A lone histidine sat amid acidic and hydrophobic side chains at the site this nanobody covered on the iron donor protein CyaY from an Acidobacteriota bacterium. Every structure and outcome here was computed, and none was confirmed by experiment.

Target sequence: MDISEFQQRASDLFEQLQDGLDRYQDDLDYEFGHAKLVIHALTKPDVYVVNTQQAAFQMWMAGQAKAWHFDWDEQREDWYDAKNKIGIHEALSTCLSQLCGKAITL

Starting nanobody, numbered sequentially rather than by an antibody scheme: QVQLVESGGGLVQAGGSLRLSCAASGALSDFYYMTWFRQAPGKEREFVAAVVFEKGRTTYLPSVKGRFTISRDNAKNTVYLQMSSLKPEDTAVYYCGGRLNAILNGSGEKFYWGQGTQVTVSS

This is the structural model for those sequences.
């Protein structure tokens, strides 16, 4: 993966996540800029952050003292964290569901 | 360095009204959203209301929806909680809170709390 491909796939992911978050405006809000997506849990003082790490060609996610590092997986065609054995959509969906106390599917 | 100061608490009869104020020491426009939480003795802090400034969106705890209104006055750097039809179960310390705009501010992940203001609703 070169820098141009990484930037396009990262941009695609950010668009997918924002489209998903727009379905949950009563529970969540977000800010996006400078390759950083900050997700606010309005009912709690907690935040989840998704950002690029271009030097590693990774997407990073962090919140509640935990972190995930996702590589583009060509076979899955998805951003996948091999250490935690989870894709970014499932990881973020699980974390936000626990935080909000209701099903959040991104 | 950011300070939030609540005021307007007090003793009020059931069915009465009260307006809480939360004054910010920095510009209110630096916040992405502001909230009210409350805590009754022996209970955990509970979400009451939020306003997201850029979008103007408000969200309420179901048990206060229709009775409480969160609003802002940017000129006064103040967020309000207008409380109506108050019940004894609304008795709590009310805390204002907020988070700075994360894209424009390096400390945007930090959540700021005020000191709290006591609301007591007598039956």

That histidine, the target's His40, lay on a strand beside the one carrying Asp29 and Glu31. Each mutant was built on the incumbent, the best design up to that point, and every replacement was in the binder.

The first mutant combined p.Asp30Ser, p.Tyr32Phe and p.Arg99Ile. In CDR1, Asp30 had no lasting contact, while Tyr32 hydrogen-bonded to target Asp29 and the Tyr30 backbone. Arg99 in CDR3 lay against target His40 and Val47 and bonded to the Pro45 backbone. In predicted binding, the set made the binder far inferior to the starting design. No reliable pose emerged; lost hydrogen bonds may have contributed, but no replacement could be singled out.

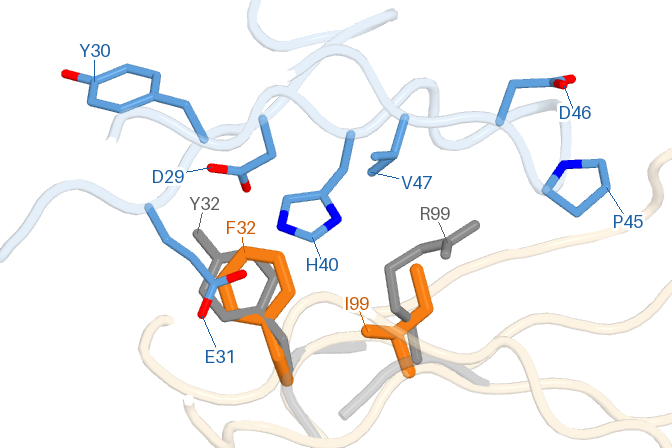
Replacements p.Tyr32Phe and p.Arg99Ile are laid onto the earlier pose, old side chains gray and new ones orange, with target residues including Asp29, His40 and Pro45 in blue. In every panel, a dashed line is a polar contact in that particular model; a bond that most other predictions lack is treated as absent in the text.

Replacement p.Ile103Gln changed a CDR3 residue that rested on the target's Glu31, Phe32 and Gly33. This mutant was predicted to bind less strongly. Its placement was uncertain, perhaps because the starting interface depended on that nonpolar contact.

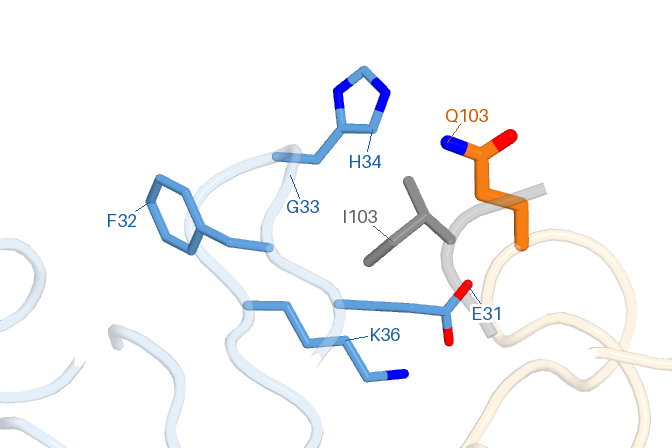
Replacement p.Ile103Gln is shown beside target Glu31, Phe32 and Gly33.

Next, p.Tyr32Trp enlarged the ring lying across target Asp29, Glu31 and His40. With it, the binder was predicted to bind much less tightly. It found no settled pose, suggesting that the bulkier indole, lacking tyrosine's hydroxyl, fitted poorly in these surroundings.

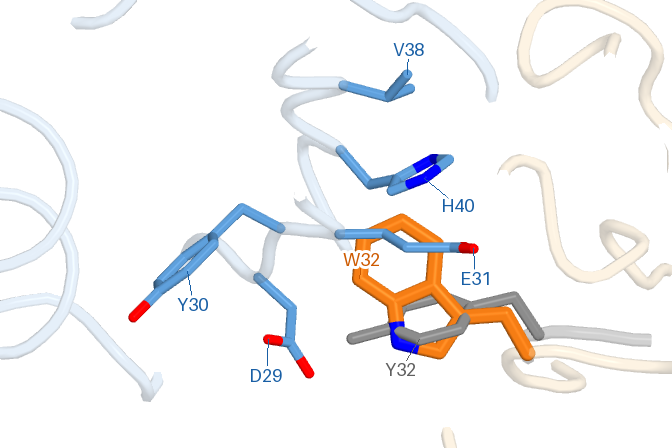
Replacement p.Tyr32Trp is shown against target Asp29, Glu31 and His40.

Another mutant joined p.Tyr32Phe, at that same ring, to p.Asn101Ser and p.Glu109Leu in CDR3. Asn101 had hydrogen-bonded to target Glu31, and Glu109 had touched target Val49. With these installed, the binder was expected to prove far superior, and it became the incumbent. Its Phe32 lay on target Asp29 through Glu31 and His40, Ser101 kept the Glu31 bond, Leu109 met target Val38 and Val47, and Thr59 gained a bond to the target's Asp26 backbone. Leucine plausibly suited the valines better than a carboxylate had, though its share was not isolated.

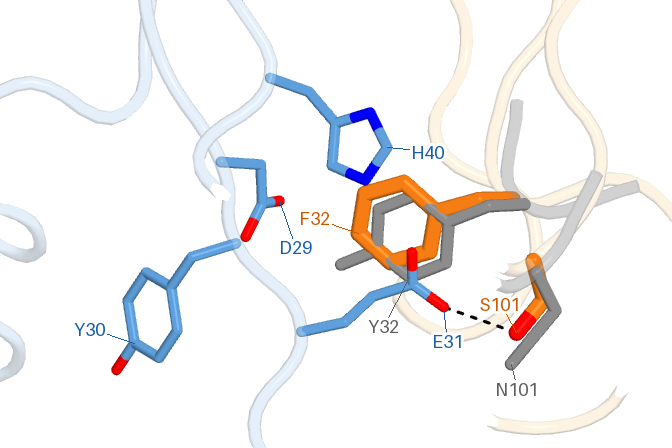
Replacements p.Tyr32Phe and p.Asn101Ser are shown near target Asp29, Glu31 and His40.

Replacements p.Phe32Leu, p.Arg99Lys and p.Leu109Ile altered two residues touching target His40 and the leucine on target Val38 and Val47. In predicted binding, they left the binder far below the incumbent. No dependable pose remained. Although each kept its general chemical class, losing the flat ring or the guanidinium may have spoiled the fit.

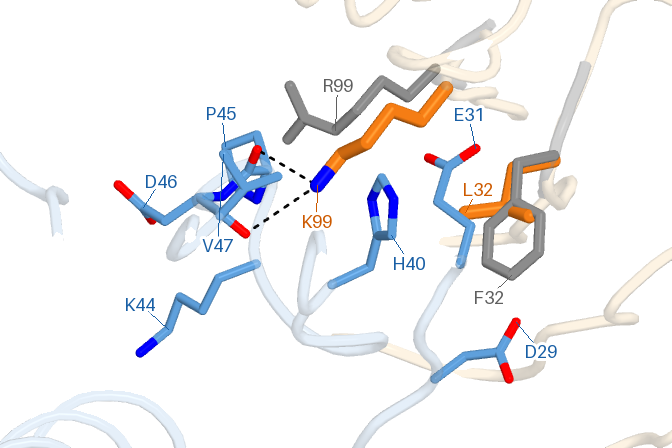
Replacements p.Arg99Lys and p.Phe32Leu are shown with target Glu31, His40 and Val47.

Replacement p.Phe111Lys exchanged a CDR3 ring that sat against target Pro45. The mutant was computed to bind far less strongly. Lysine still reached the proline, but binder Thr59 lost its backbone bond. Aromatic faces stack well on proline, and a flexible, charged chain was likely a poor substitute.

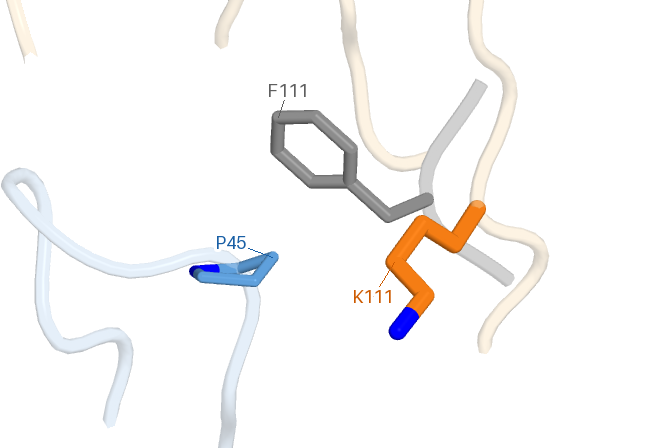
Replacement p.Phe111Lys is shown beside target Pro45.

Then came p.Phe32Trp, p.Val52Ile and p.Ile103Gln. Binder Phe32 had covered the acidic strand and His40, Val52 in CDR2 had touched target Asp29 and Leu42, and Ile103 had met target Glu31 through Gly33. The modelled binder appeared to bind more tightly and became the incumbent. Trp32 hydrogen-bonded to target Asp29, Ile52 touched that aspartate, and Gln103 only grazed the target. The indole's bond may have helped, but two of these replacements had hurt singly in the starting design, so their effects apparently depended on the surrounding sequence.

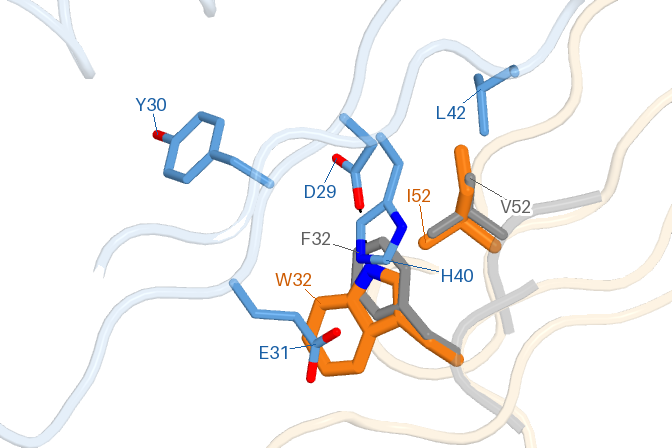
Replacements p.Phe32Trp and p.Val52Ile are shown with target Asp29, His40 and Leu42.

The next mutant carried p.Tyr33Gly, p.Gln103Leu and p.Leu109Ile. Tyr33 in CDR1 had leaned on target His40 and Leu42, Gln103 had made only glancing contact, and Leu109 had touched target Val47. With these installed, the binder was expected to prove inferior. Leu103 met target Glu31 and Phe32 and Ile109 kept Val47, but Gly33 made no stable contact and Thr59 left target Asp26. The missing ring was a plausible cause.

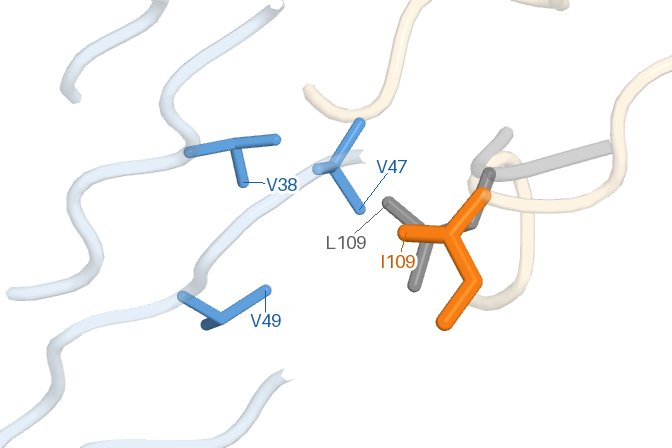
Replacement p.Leu109Ile is shown by target Val38, Val47 and Val49.

Replacements p.Ile52Tyr, p.Arg57Tyr and p.Phe111Trp introduced large aromatics. Ile52 had touched target Asp29, Arg57 in CDR2 had formed a salt bridge with it and bonded to the Gln25 backbone, and Phe111 had covered target Pro45. In modelled binding, they made the binder far inferior to the incumbent. Tyr52 bonded to target His40, Tyr57 bonded to Asp29, and Trp111 stayed on Pro45. However, binder Tyr33 and Phe47 lost target Leu42, and binder Phe37 lost Thr43. The new bonds seemingly could not repay the lost packing and salt bridge.

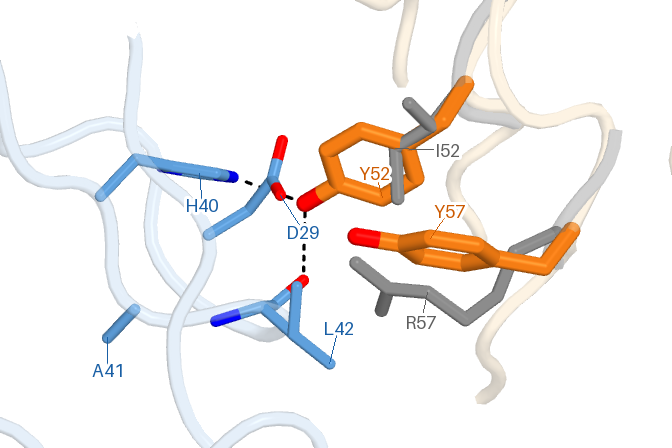
Replacements p.Arg57Tyr and p.Ile52Tyr are shown near target Asp29, His40 and Leu42, with the old binder laid onto the new pose.

In p.Tyr33Met, p.Thr59Arg and p.Ser101Glu, the outgoing residues were the ring on target His40 and Leu42, the CDR2 threonine bonded to target Asp26, and the serine bonded to target Glu31. This mutant was predicted to bind much less strongly. It could not be placed reliably. Repulsion between the new glutamate and Glu31 was one possible cause, and loss of the ring another.

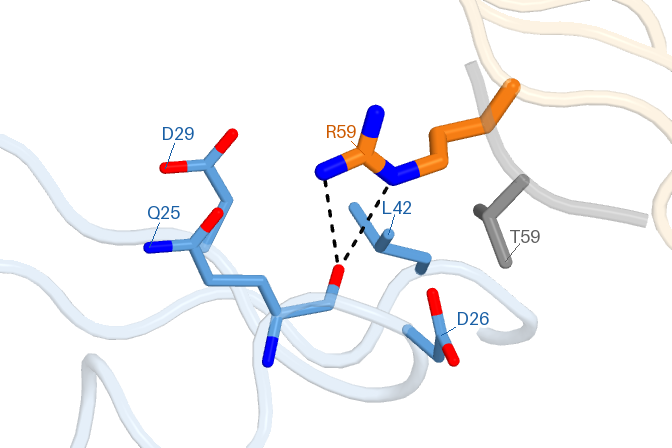
Replacement p.Thr59Arg is shown near target Gln25, Asp26 and Asp29.

Replacements p.Trp32Tyr, p.Ile52Val and p.Gln103Ile restored starting residues where Trp32 and Ile52 had met target Asp29 and Gln103 had skimmed the surface. The binder appeared, in prediction, to bind less tightly. The original contacts of all three returned, while Thr59 stopped packing against target Asp26. These contacts did not clearly explain the decline.

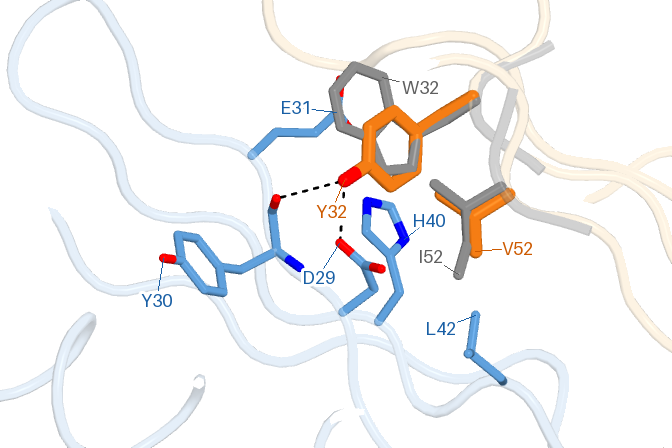
Replacements p.Trp32Tyr and p.Ile52Val are shown with target Asp29, Tyr30 and Leu42.

Replacement p.Ala102Ser added a hydroxyl to a CDR3 residue that touched target Val38 and bonded through its backbone to target Glu31. With it installed, the binder was expected to prove about equivalent, and the incumbent stayed. Serine added a side-chain bond to Glu31 but gave up Val38, possibly an even trade.

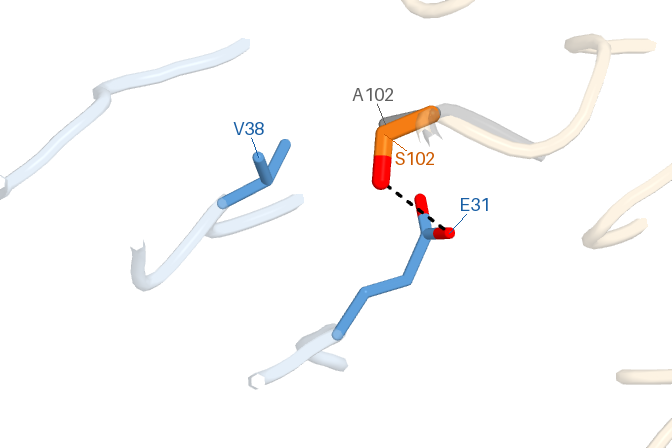
Replacement p.Ala102Ser is shown with target Glu31 and Val38.

Replacement p.Phe53Leu changed a CDR2 residue with no persistent target contact. In computed binding, it made the design superior to the incumbent, and it was carried forward. Leu53 also stayed off the target. Binder Leu109 shifted from target Val47 to Val38, and binder Lys55 stopped packing against target Asp29 while keeping its salt bridge. The contacts left the gain unexplained.

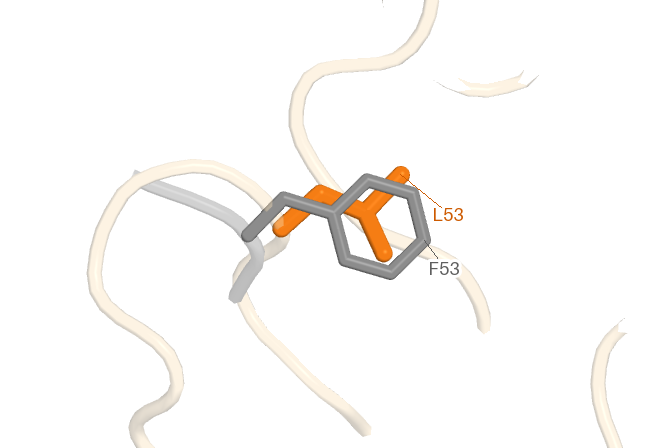
Replacement p.Phe53Leu is shown with no target residue near enough to draw.

Replacements p.Trp32Val, p.Lys55Ser and p.Arg99Leu removed the indole bonded to target Asp29, the CDR2 lysine paired with it, and the arginine lying along target His40, Asp46 and Val47. The mutant was expected to bind far less strongly. No trustworthy pose was found, consistent with stripping donors and positive charge from an acidic site.

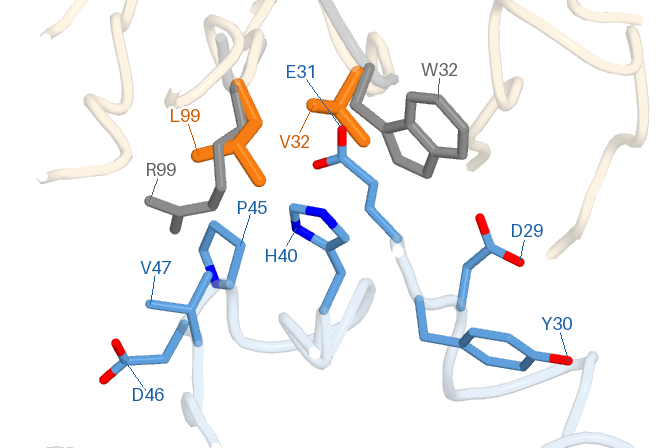
Replacements p.Trp32Val and p.Arg99Leu are laid onto the earlier pose near target Asp29, His40 and Asp46.

A further mutant combined p.Tyr33His, p.Leu109Met and p.Phe111Lys. On the target, Tyr33 had touched His40 and Leu42, Leu109 had met Val38, and Phe111 had covered Pro45. The binder was predicted to bind much less tightly. Its position was unresolved. Lys111 was a likely contributor, having already been costly alone.

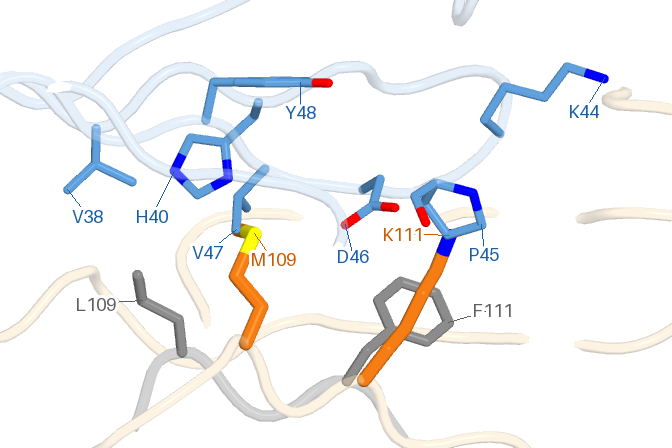
Replacements p.Leu109Met and p.Phe111Lys are laid onto the earlier pose near target Val38, Pro45 and Val47.

Replacements p.Ile52Met, p.Arg57Ser and p.Arg99Lys changed the isoleucine on target Asp29 and Leu42 and the arginines at target Asp29 and His40. With these installed, the binder was expected to prove far inferior. Modelling gave no firm arrangement. Serine could not supply the salt bridge, and lysine may have imitated arginine's flat end poorly.

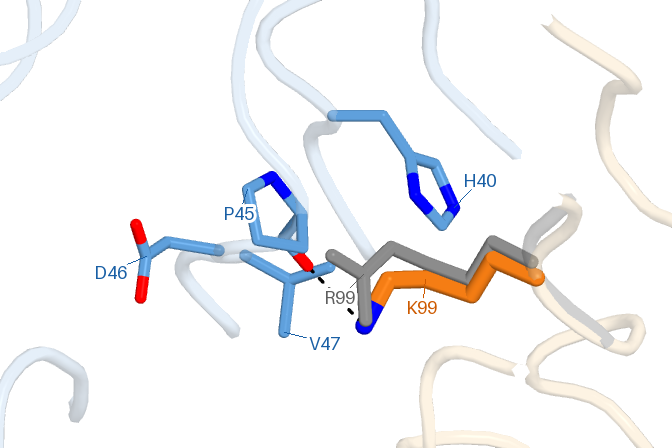
Replacement p.Arg99Lys is shown by target His40, Asp46 and Val47.

Replacements p.Arg57Phe, p.Arg99Phe and p.Ala102Leu put large hydrophobes in place of the same arginines and the alanine at target Glu31 and Val38. They left the binder far below the incumbent in predicted binding. No convincing pose resulted, perhaps through lost charge complementarity or crowding by the leucine.

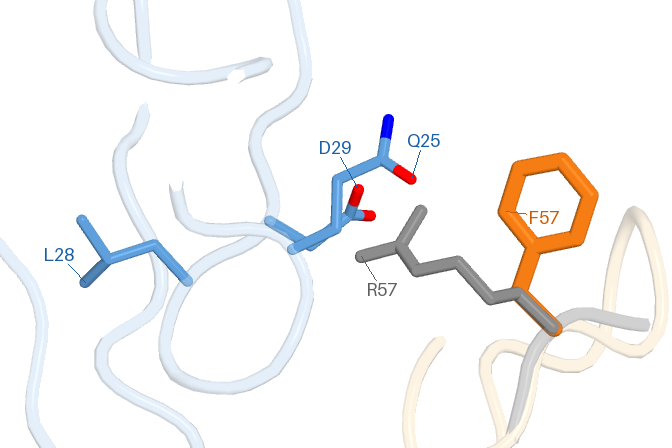
Replacement p.Arg57Phe is laid onto the earlier pose beside target Gln25, Leu28 and Asp29.

Replacement p.Tyr33Ser shortened the side chain resting on target His40 and Leu42. This mutant was computed to bind far less strongly. Ser33 held no steady contact, binder Ile52 left target Asp29, and Thr59 left Asp26, although Arg99 gained a bond to the target's Pro45 backbone and Leu109 reached Val49. The ring likely both filled space and helped seat CDR2.

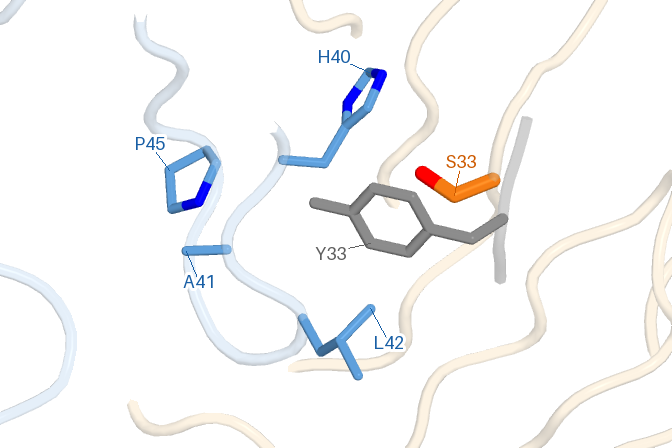
Replacement p.Tyr33Ser is shown with target His40 and Leu42.

The best design overall carried p.Tyr32Trp, p.Val52Ile, p.Phe53Leu, p.Asn101Ser, p.Ile103Gln and p.Glu109Leu. It had a confidently modelled interface and was predicted to bind far better than the start.

Final sequence: QVQLVESGGGLVQAGGSLRLSCAASGALSDFWYMTWFRQAPGKEREFVAAVILEKGRTTYLPSVKGRFTISRDNAKNTVYLQMSSLKPEDTAVYYCGGRLSAQLNGSGLKFYWGQGTQVTVSS

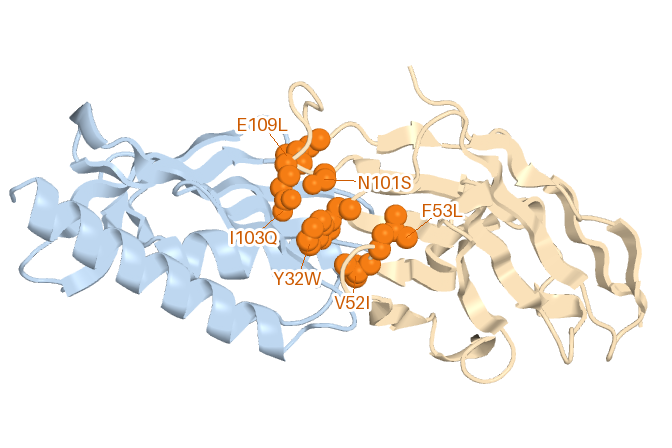
The whole final complex is shown with the target pale blue, the binder pale orange and the side chains that differ from the start as orange spheres.

The predictions favored aromatic rings at binder positions 32 and 33 around target His40: tyrosine at 33, and at 32 a ring whose best identity depended on the other replacements. They favored meeting the target's acids with donors and positive charge, with binder Lys55 and Arg57 at Asp29, Arg99 beside His40 and Asp46, and Ser101 and a small residue at 102 against Glu31. Nonpolar target surfaces were best matched in kind, by binder Leu109 at the valines, Ile52 at Leu42 and Phe111 on Pro45, while the unvaried framework residues Phe37, Phe47 and Trp113 lined the target's Leu42 to Pro45 loop. Binder Leu53 was preferred without touching the target.

The predictions most directly disfavored shrinking binder Tyr33 to serine and placing lysine at 111. Every mutant that lost Arg57, Arg99 or the ring at 32 also fared far worse, though always alongside other replacements, so keeping those was a well-supported preference rather than an isolated requirement.